# Mutating a minibinder against a Listeria pentapeptide repeat protein

The target was a pentapeptide repeat-containing protein from Listeria, possibly just one domain of it.

Target sequence: MKQEELDIILENHGKWLRNEGGEKADLSNADLKNTNLRFANLRLADLRFADLSNANLSIADLSYANLSWVNWQHVEGLTVICVQVDTTRKNNQITYIKELDIWITGCFQGTLDELKASVEQTHKDNEKLRKRYYRVIDFILKEVAEE

Starting minibinder, 85 residues: SSNLSLEELKEKVKELLKKLKDMIKDPENEEAVKKMAKSPLIRRIMDAVKEDLKKAGDNKELYIEIAQQLETLIDALKRGDDYGV

Folding the sequences together gives this model.
Amino acid sequence: MKQEELDIILENHGKWLRNEGGEKADLSNADLKNTNLRFANLRLADLRFADLSNANLSIADLSYANLSWVNWQHVEGLTVICVQVDTTRKNNQITYIKELDIWITGCFQGTLDELKASVEQTHKDNEKLRKRYYRVIDFILKEVAEE
Amino acid sequence: SSNLSLEELKEKVKELLKKLKDMIKDPENEEAVKKMAKSPLIRRIMDAVKEDLKKAGDNKELYIEIAQQLETLIDALKRGDDYGV
């Protein structure tokens, strides 16, 4: 999508957030490659399946945004770690975004404690799969930590 | 839609709450409701609505927030995503 088109969508989203008319941003499946989203207000926006590769998200407000299945490759302004691993889905992606302190896998989006609780509840009868989740979590946490 | 008064926002919130309640009770949405119950993102939005309603009184900005959050919940229920890991 062209930057000018995106700027119109964001302006309308801002109006919606302020009760000034407009419309909530639906950027699901959007091609946002190489776009400028610095300082963008994306609160409550739908970004499911968006391609954010090479986008700049520095100081963007992503509070309550739906970030399921986003392509984060080469994104600027955020520290993103993605691991693909077989779960109940082949090549399922597990993502951590440091600046937001959130974990994303499939449609799950939450804190580390919430992720661990969901893994324990959903896969209580599959120790092998639970251990796989914990190894991925441990790897991601080690990568975020400075040496 | 733009520049709604406090009274218009209160009425909009009442309508959105009724709509959400009716959708949750509708047997056609049973599966979507079960899936939504697994989502911490959805739970946070619902908790924010509950807290904002307690504080709202005559605070116009809180009713704006509640309406936006309720619209987001209604849209999520219509989509029917599976939030399990």
């Amino acid at each position: 999508m062209k930057q000018e088109e995106l700027d119109i969508i964001l302006e309308n989203h801002g109006k919606w957030l302020r009760n000034e008319g407009g419309e909530k941003a639906d950027l699901s499946n959007a091609d946002l490659k190489n776009t400028n989203l610095r300082f963008a207000n994306l609160r409550l926006a739908d970004l499911r399946f968006a391609d954010l590769s090479n986008a700049n998200l520095s100081i963007a407000d992503l509070s309550y945004a739906n970030l399921s299945w986003v392509n984060w490759q080469h994104v600027e302004g955020l520290t993103v770690i993605c691991v693909q691993v077989d779960t109940t889905r082949k090549n399922n992606q597990i993502t951590y975004i440091k600046e937001l302190d959130i974990w994303i896998t499939g449609c799950f989006q939450g804190t580390l404690d919430e992720l661990k609780a969901s893994v324990e509840q959903t896969h209580k009868d599959n120790e092998k799969l639970r251990k796989r989740y914990y190894r991925v979590i441990d790897f991601i946490l080690k990568e975020v930590a400075e040496e | 839609s733009s520049n709604l008064s406090l009274e218009e926002l209160k009425e909009k919130v009442k309508e959105l709450l009724k709509k959400l309640k009716d959708m949750i009770k509708d047997p056609e949405n049973e599966e979507a409701v079960k899936k939504m119950a697994k989502s911490p993102l959805i739970r946070r939005i619902m908790d924010a609505v509950k807290e904002d309603l307690k504080k709202a009184g005559d605070n116009k900005e809180l009713y704006i927030e509640i309406a936006q959050q309720l619209e987001t919940l209604i849209d999520a229920l219509k989509r029917g995503d599976d939030y399990g890991v």

The starting binder sat on the target mainly through helices 3 and 4 and its tail. Helix 3 lay against target Tyr64, Phe108, Gln109 and Glu114, while helix 4 ran past target Trp16, Leu17, Lys24 and Leu44. The tail ended with Val85 nestled among target Thr105, Phe108, Ser118 and Val119.

All structures and outcomes here were predicted by a structural model, and none was verified by measurement.

## Round 1: Gln69Met

Our model estimated that Gln69Met boosted binding. In helix 4, the glutamine had only grazed target Arg43, whereas methionine settled against target Leu44 and Tyr64. A flexible, nonpolar side chain probably suited that greasy patch better than an amide. The mutation was carried forward.

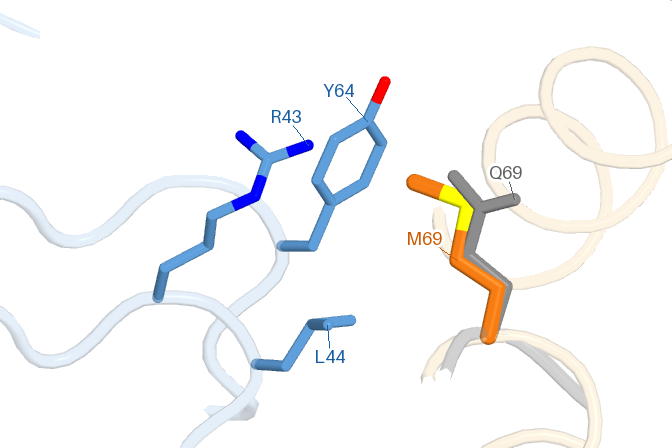
Gln69Met near target Arg43, Leu44 and Tyr64, with the old side chain gray, the new one orange and target residues blue. Here and below, any dashes link polar atoms that lie close in one sampled model; some don't hold up in repeat predictions, and the text doesn't count them.

## Round 2: Leu9Phe, Glu71Leu, Arg79Lys

Relative to the best design so far, this variant was predicted to bind worse. Phe9 in helix 1 touched target Asn19, as leucine had. In helix 4, Lys79 gained a salt bridge to target Asp46 but stayed near the like-charged target Arg48, and Leu71 lost glutamate's hydrogen bond to target Trp16. That loss may have outweighed the gain, though the binder's hydrogen bonds from Leu4 to target Asn19 and from Gln68 to target Leu17 also disappeared.

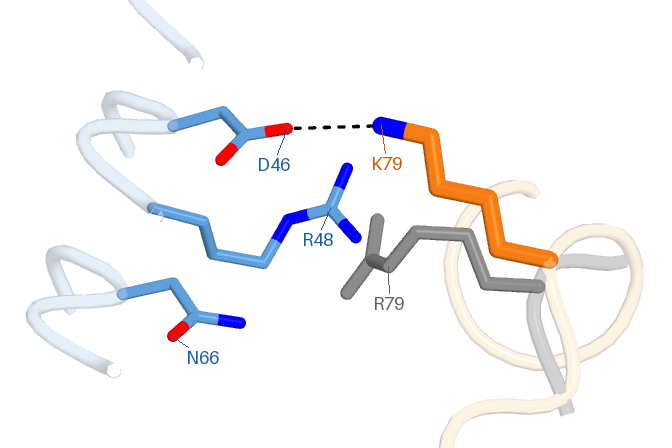
Arg79Lys with target Asp46, Arg48 and Asn66.

## Round 3: Glu71Leu, Thr72Gln, Arg79Ala

With these three helix 4 mutations, the modelled interaction was weakened. Gln72 kept threonine's contacts with target Lys24 and Leu44. Ala79 removed a positive charge beside target Arg48, which formed a salt bridge with binder Asp81. However, Leu71 again gave up the bond to target Trp16, and binder Met69 left target Leu44. Glu71Leu was a shared suspect with round 2, but was never tested alone.

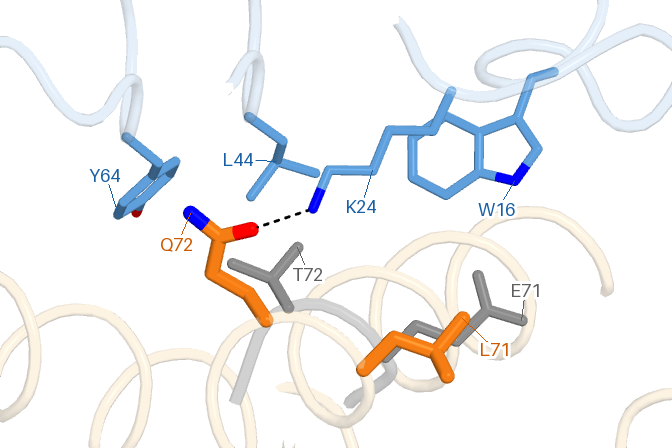
Thr72Gln and Glu71Leu with target Trp16, Lys24, Leu44 and Tyr64.

## Round 4: Leu4Glu, Gln68Glu

Next to the best design so far, this variant was predicted to bind far worse. Leu4, in the opening loop, had made a backbone hydrogen bond to target Asn19, and Gln68 had bonded to the backbone of target Trp16 and Leu17. The model could not place the variant reliably. A negative charge near backbone carbonyls could be unfavorable, but either mutation might have been responsible.

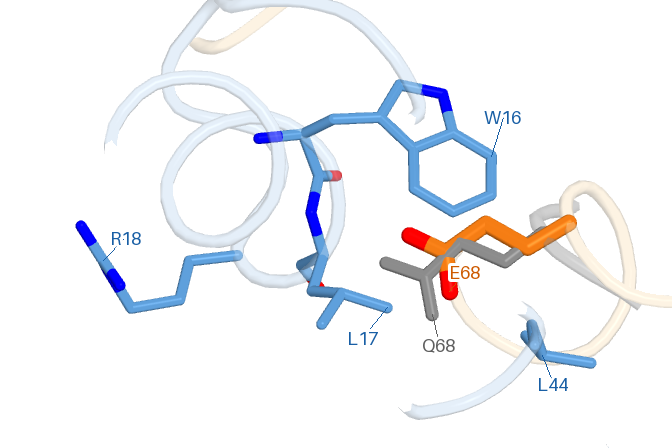
Gln68Glu with target Trp16, Leu17, Arg18 and Leu44.

## Round 5: Arg44Tyr

Predicted affinity for Arg44Tyr went down sharply. This helix 3 arginine had formed a salt bridge with target Glu114, and with tyrosine no dependable binding arrangement emerged. Since this was the only mutation, the position clearly mattered in the model, likely through lost charge pairing, a poorly fitting ring, or both.

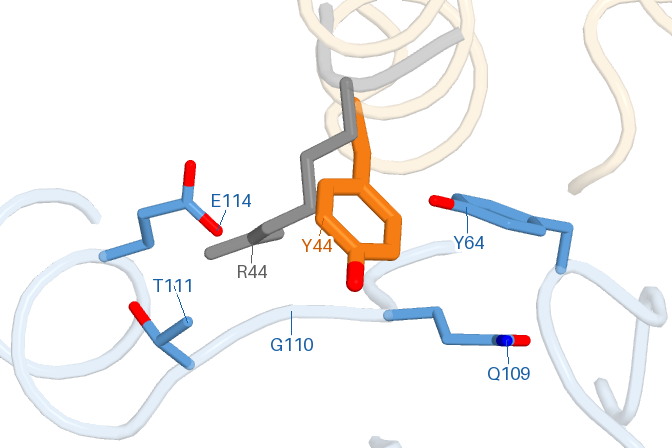
Arg44Tyr with target Tyr64, Gln109, Gly110, Thr111 and Glu114.

## Round 6: Leu4Arg, Ala48Phe, Glu71Gln

These mutations were expected to leave the binder much less able to bind, and its placement became uncertain. Ala48 in helix 3 had sat just within reach of target Tyr64, so phenylalanine may have crowded that spot. The other two mutations altered residues that had bonded to target Asn19 and Trp16, leaving the cause unresolved.

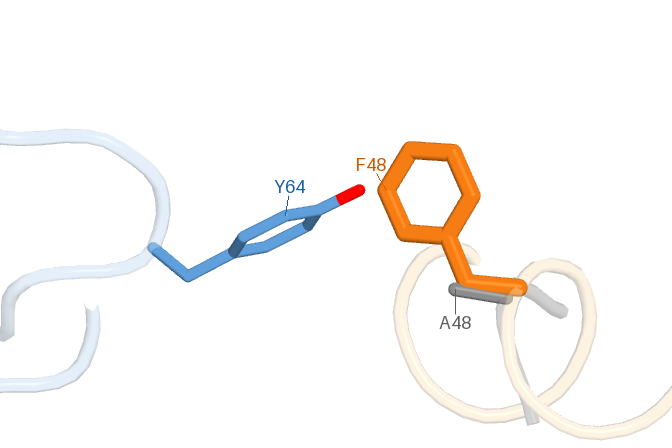
Ala48Phe beside target Tyr64, with the variant laid onto the earlier design's pose.

## Round 7: Glu15Lys, Thr72Val, Gly84Thr

The model estimated that this trio boosted binding. Position 15 in helix 1 stayed off the interface, and position 84 in the tail still only skimmed target Ser118 and Thr122. Val72 traded threonine's hydrogen bond to target Lys24 for nonpolar contact with that residue, while staying against target Leu44. Lysine's long hydrocarbon stem can make a good partner for valine, although the gain belonged to the set. All three were kept.

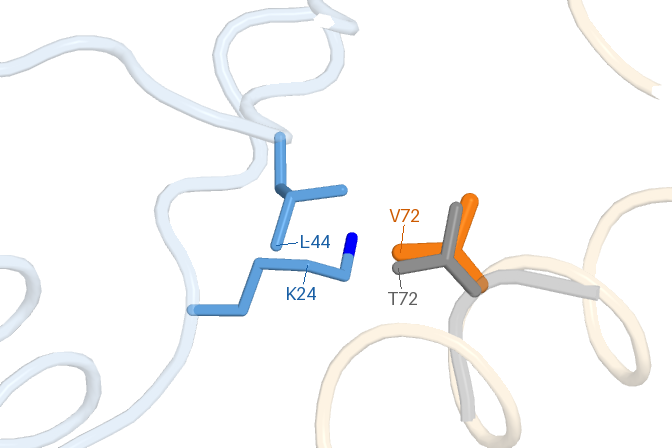
Thr72Val with target Lys24 and Leu44.

## Round 8: Leu70Ile, Val72Thr

Compared with the best design so far, the variant with this helix 4 pair was predicted to bind worse. Neither residue at position 70 engaged the target. Thr72 retained target Leu44 but lost target Lys24, which formed a salt bridge with binder Asp75. Binder Leu4 also lost its bond to target Asn19. This fitted a preference for valine at 72, though Leu70Ile might have disturbed the binder's own packing.

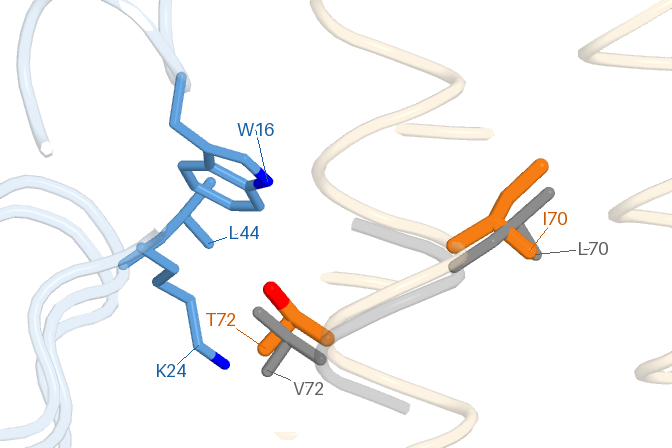
Val72Thr and Leu70Ile with target Trp16, Lys24 and Leu44.

## Round 9: Asn3Ser, Leu4Asn, Tyr83Phe

In this variant, the computed interaction was weakened. Ser3 lost a faint contact with target Asn19, although Asn4 still hydrogen-bonded there. In the tail, Phe83 only brushed target Cys107, where tyrosine had rested firmly. Binder Pro40 and Leu41 also lost their hold on target Gly110 and Gln109, suggesting that the loop mutations had shifted the wider fit.

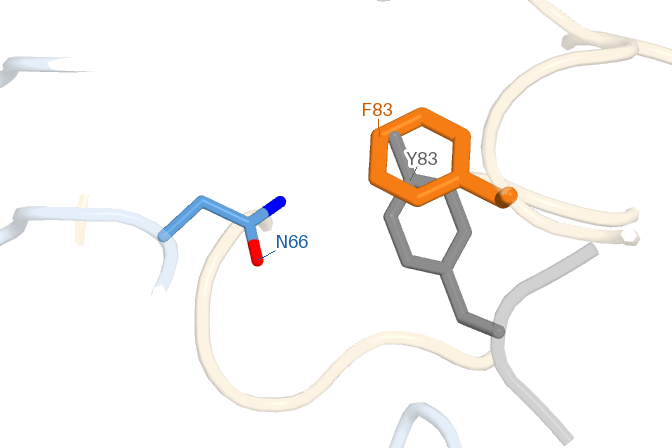
Tyr83Phe with target Asn66, with the old binder laid onto the new pose.

## Round 10: Met46Phe

Met46Phe was predicted to bind about as well as the best design so far. Neither side chain at this helix 3 position made lasting contact with the target, so the ring apparently had nothing to add. It was not kept.

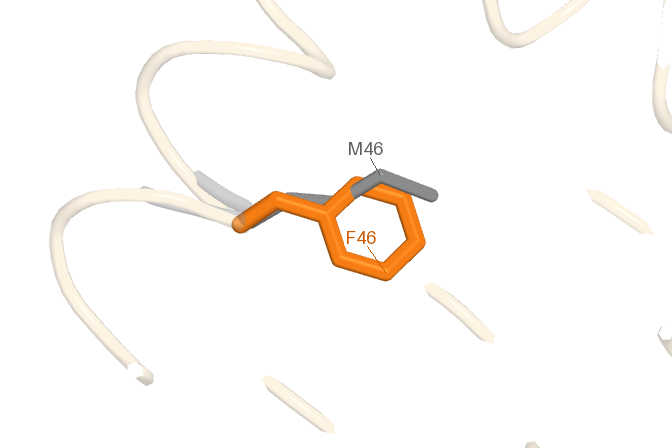
Met46Phe, with no target residue close enough to be drawn.

## Round 11: Leu4Gln, Val85His

Predicted affinity for this pair fell steeply. Gln4 lost the backbone bond to target Asn19. Val85 had been tucked among target Thr105, Phe108, Ser118, Val119 and Tyr133, with a backbone hydrogen bond to target His123. Histidine lay against target Trp69 and Cys107 instead. The larger, more polar ring probably did not fit the pocket, though Leu4Gln may have contributed.

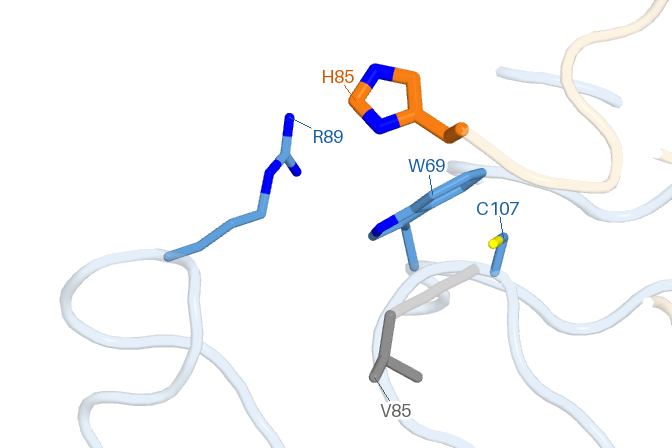
Val85His with target Trp69, Arg89 and Cys107, with the old binder laid onto the new pose.

## Round 12: Ser2Gly, Gln68Ala

These mutations were expected to leave the binder better able to bind. Gly2, like serine, made only glancing contacts around target Asn19 and Gly21. Ala68 gave up glutamine's hydrogen bonds but stayed against target Trp16. Binder Glu71 now leaned on that tryptophan too, and binder Asp75 formed a salt bridge with target Lys24. The smaller side chain may have let helix 4 settle more snugly. Evidently the glutamine's bonds were dispensable, so their loss alone would not explain round 4. Both mutations were kept.

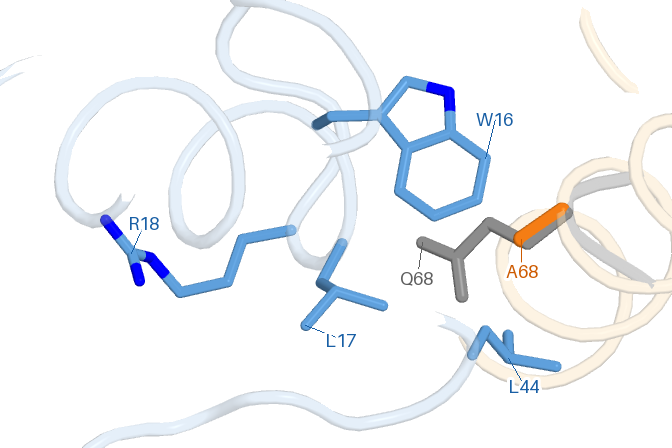
Gln68Ala with target Trp16, Leu17, Arg18 and Leu44.

## Round 13: Leu41His, Ile45Val, Thr84Tyr

Our model estimated that this combination diminished binding. In helix 3, His41 added hydrogen bonds to target Tyr64 and Gln109 but lost leucine's contact with target Asn66. The shorter Val45 still met target Tyr64, and Tyr84 gained contact with target Thr122. The contacts did not readily explain the drop, although partly burying a polar histidine can cost more than its hydrogen bonds repay.

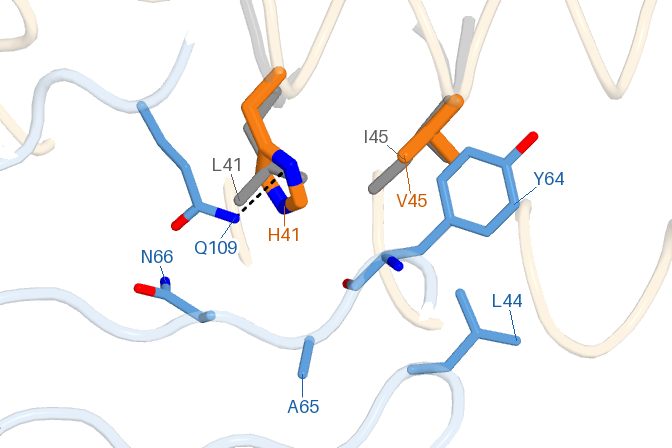
Leu41His and Ile45Val with target Leu44, Tyr64, Ala65, Asn66 and Gln109.

## Round 14: Asn3Ser, Pro40Arg, Arg79Lys

Relative to the best design so far, this variant was predicted to bind far worse. Ser3 lost the backbone hydrogen bonds that Asn3 by then made with target Asn19. In helix 3, Arg40 kept proline's contacts with target Phe108 and Glu114 but not Gly110, while binder Leu41 loosened from target Gln109 and binder Arg43 lost its salt bridge to target Glu114. Lys79 paired with target Asp26 and Asp46 but sat near the positive target Lys24 and Arg48. The new salt bridges apparently could not offset the combined disruption.

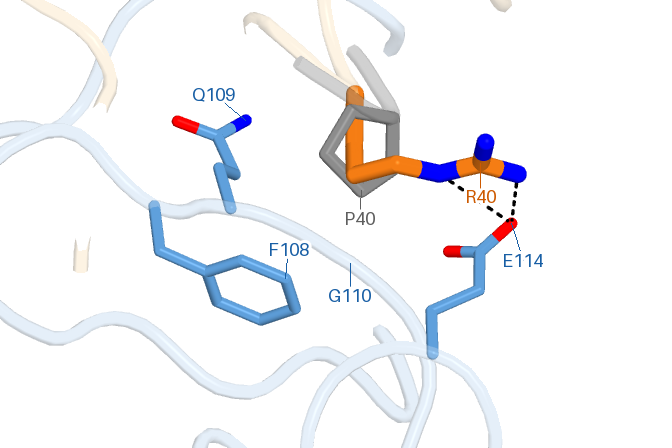
Pro40Arg with target Phe108, Gln109, Gly110 and Glu114.

## Round 15: Leu41Phe

With Leu41Phe, the modelled interaction was roughly preserved. Phenylalanine kept leucine's contacts, including the backbone bond with target Gln109, and also reached target Ala65. Meanwhile, binder Pro40 lost target Gly110 and binder Arg43 lost target Glu114. The site seemed to tolerate a larger hydrophobic residue without net benefit, and leucine stayed.

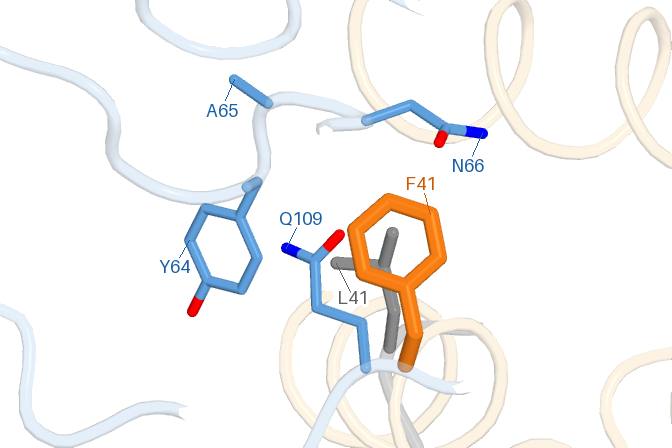
Leu41Phe with target Tyr64, Ala65, Asn66 and Gln109.

## Round 16: Pro40Val, Arg43Met

Next to the best design so far, this helix 3 pair was expected to bind worse. Val40 lost proline's contact with target Gly110, and Met43 gave up the salt bridge to target Glu114. Round 15 had absorbed both losses, but here binder Leu41 also loosened from target Gln109. Proline's rigidity may have helped position its neighbor, though Arg43Met could share the blame.

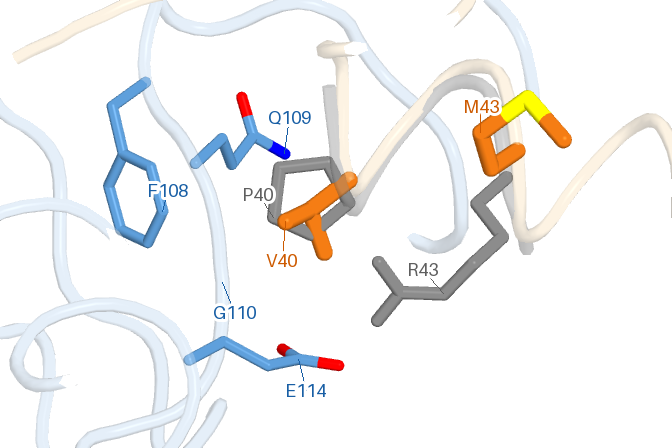
Pro40Val and Arg43Met with target Phe108, Gln109, Gly110 and Glu114.

## The final design and what the target wants

The best design overall came from round 12 and carried Ser2Gly, Glu15Lys, Gln68Ala, Gln69Met, Thr72Val and Gly84Thr. It was predicted to bind far better than the start, with a confidently modelled interface.

Final sequence: SGNLSLEELKEKVKKLLKKLKDMIKDPENEEAVKKMAKSPLIRRIMDAVKEDLKKAGDNKELYIEIAAMLEVLIDALKRGDDYTV

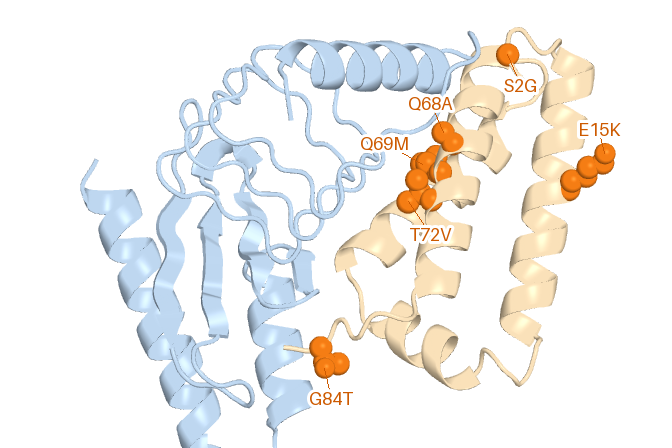
The whole final complex, with the target pale blue, the binder pale orange and side chains that differ from the start as orange spheres.

On binder helix 4, the predictions favored nonpolar side chains: a small alanine at 68 against target Trp16, methionine at 69 against target Leu44, and valine at 72 against target Lys24 and Leu44. Beside them, binder Glu71 supplied a hydrogen bond to target Trp16.

On helix 3, they favored Arg44 opposite target Glu114, proline at 40, and leucine or phenylalanine at 41 against target Tyr64 and Gln109. At the binder's ends, they favored keeping Asn3 and Leu4 beside target Asn19, Tyr83 against target Cys107, and the compact Val85 in the pocket around target Phe108.

The clearest mutation to avoid was Arg44Tyr. Glutamate at binder position 68, phenylalanine at 48 and histidine at 85 also accompanied large predicted losses, though only in combination with other mutations. Extra salt bridges or hydrogen bonds were not enough to improve a design when its existing contacts slipped.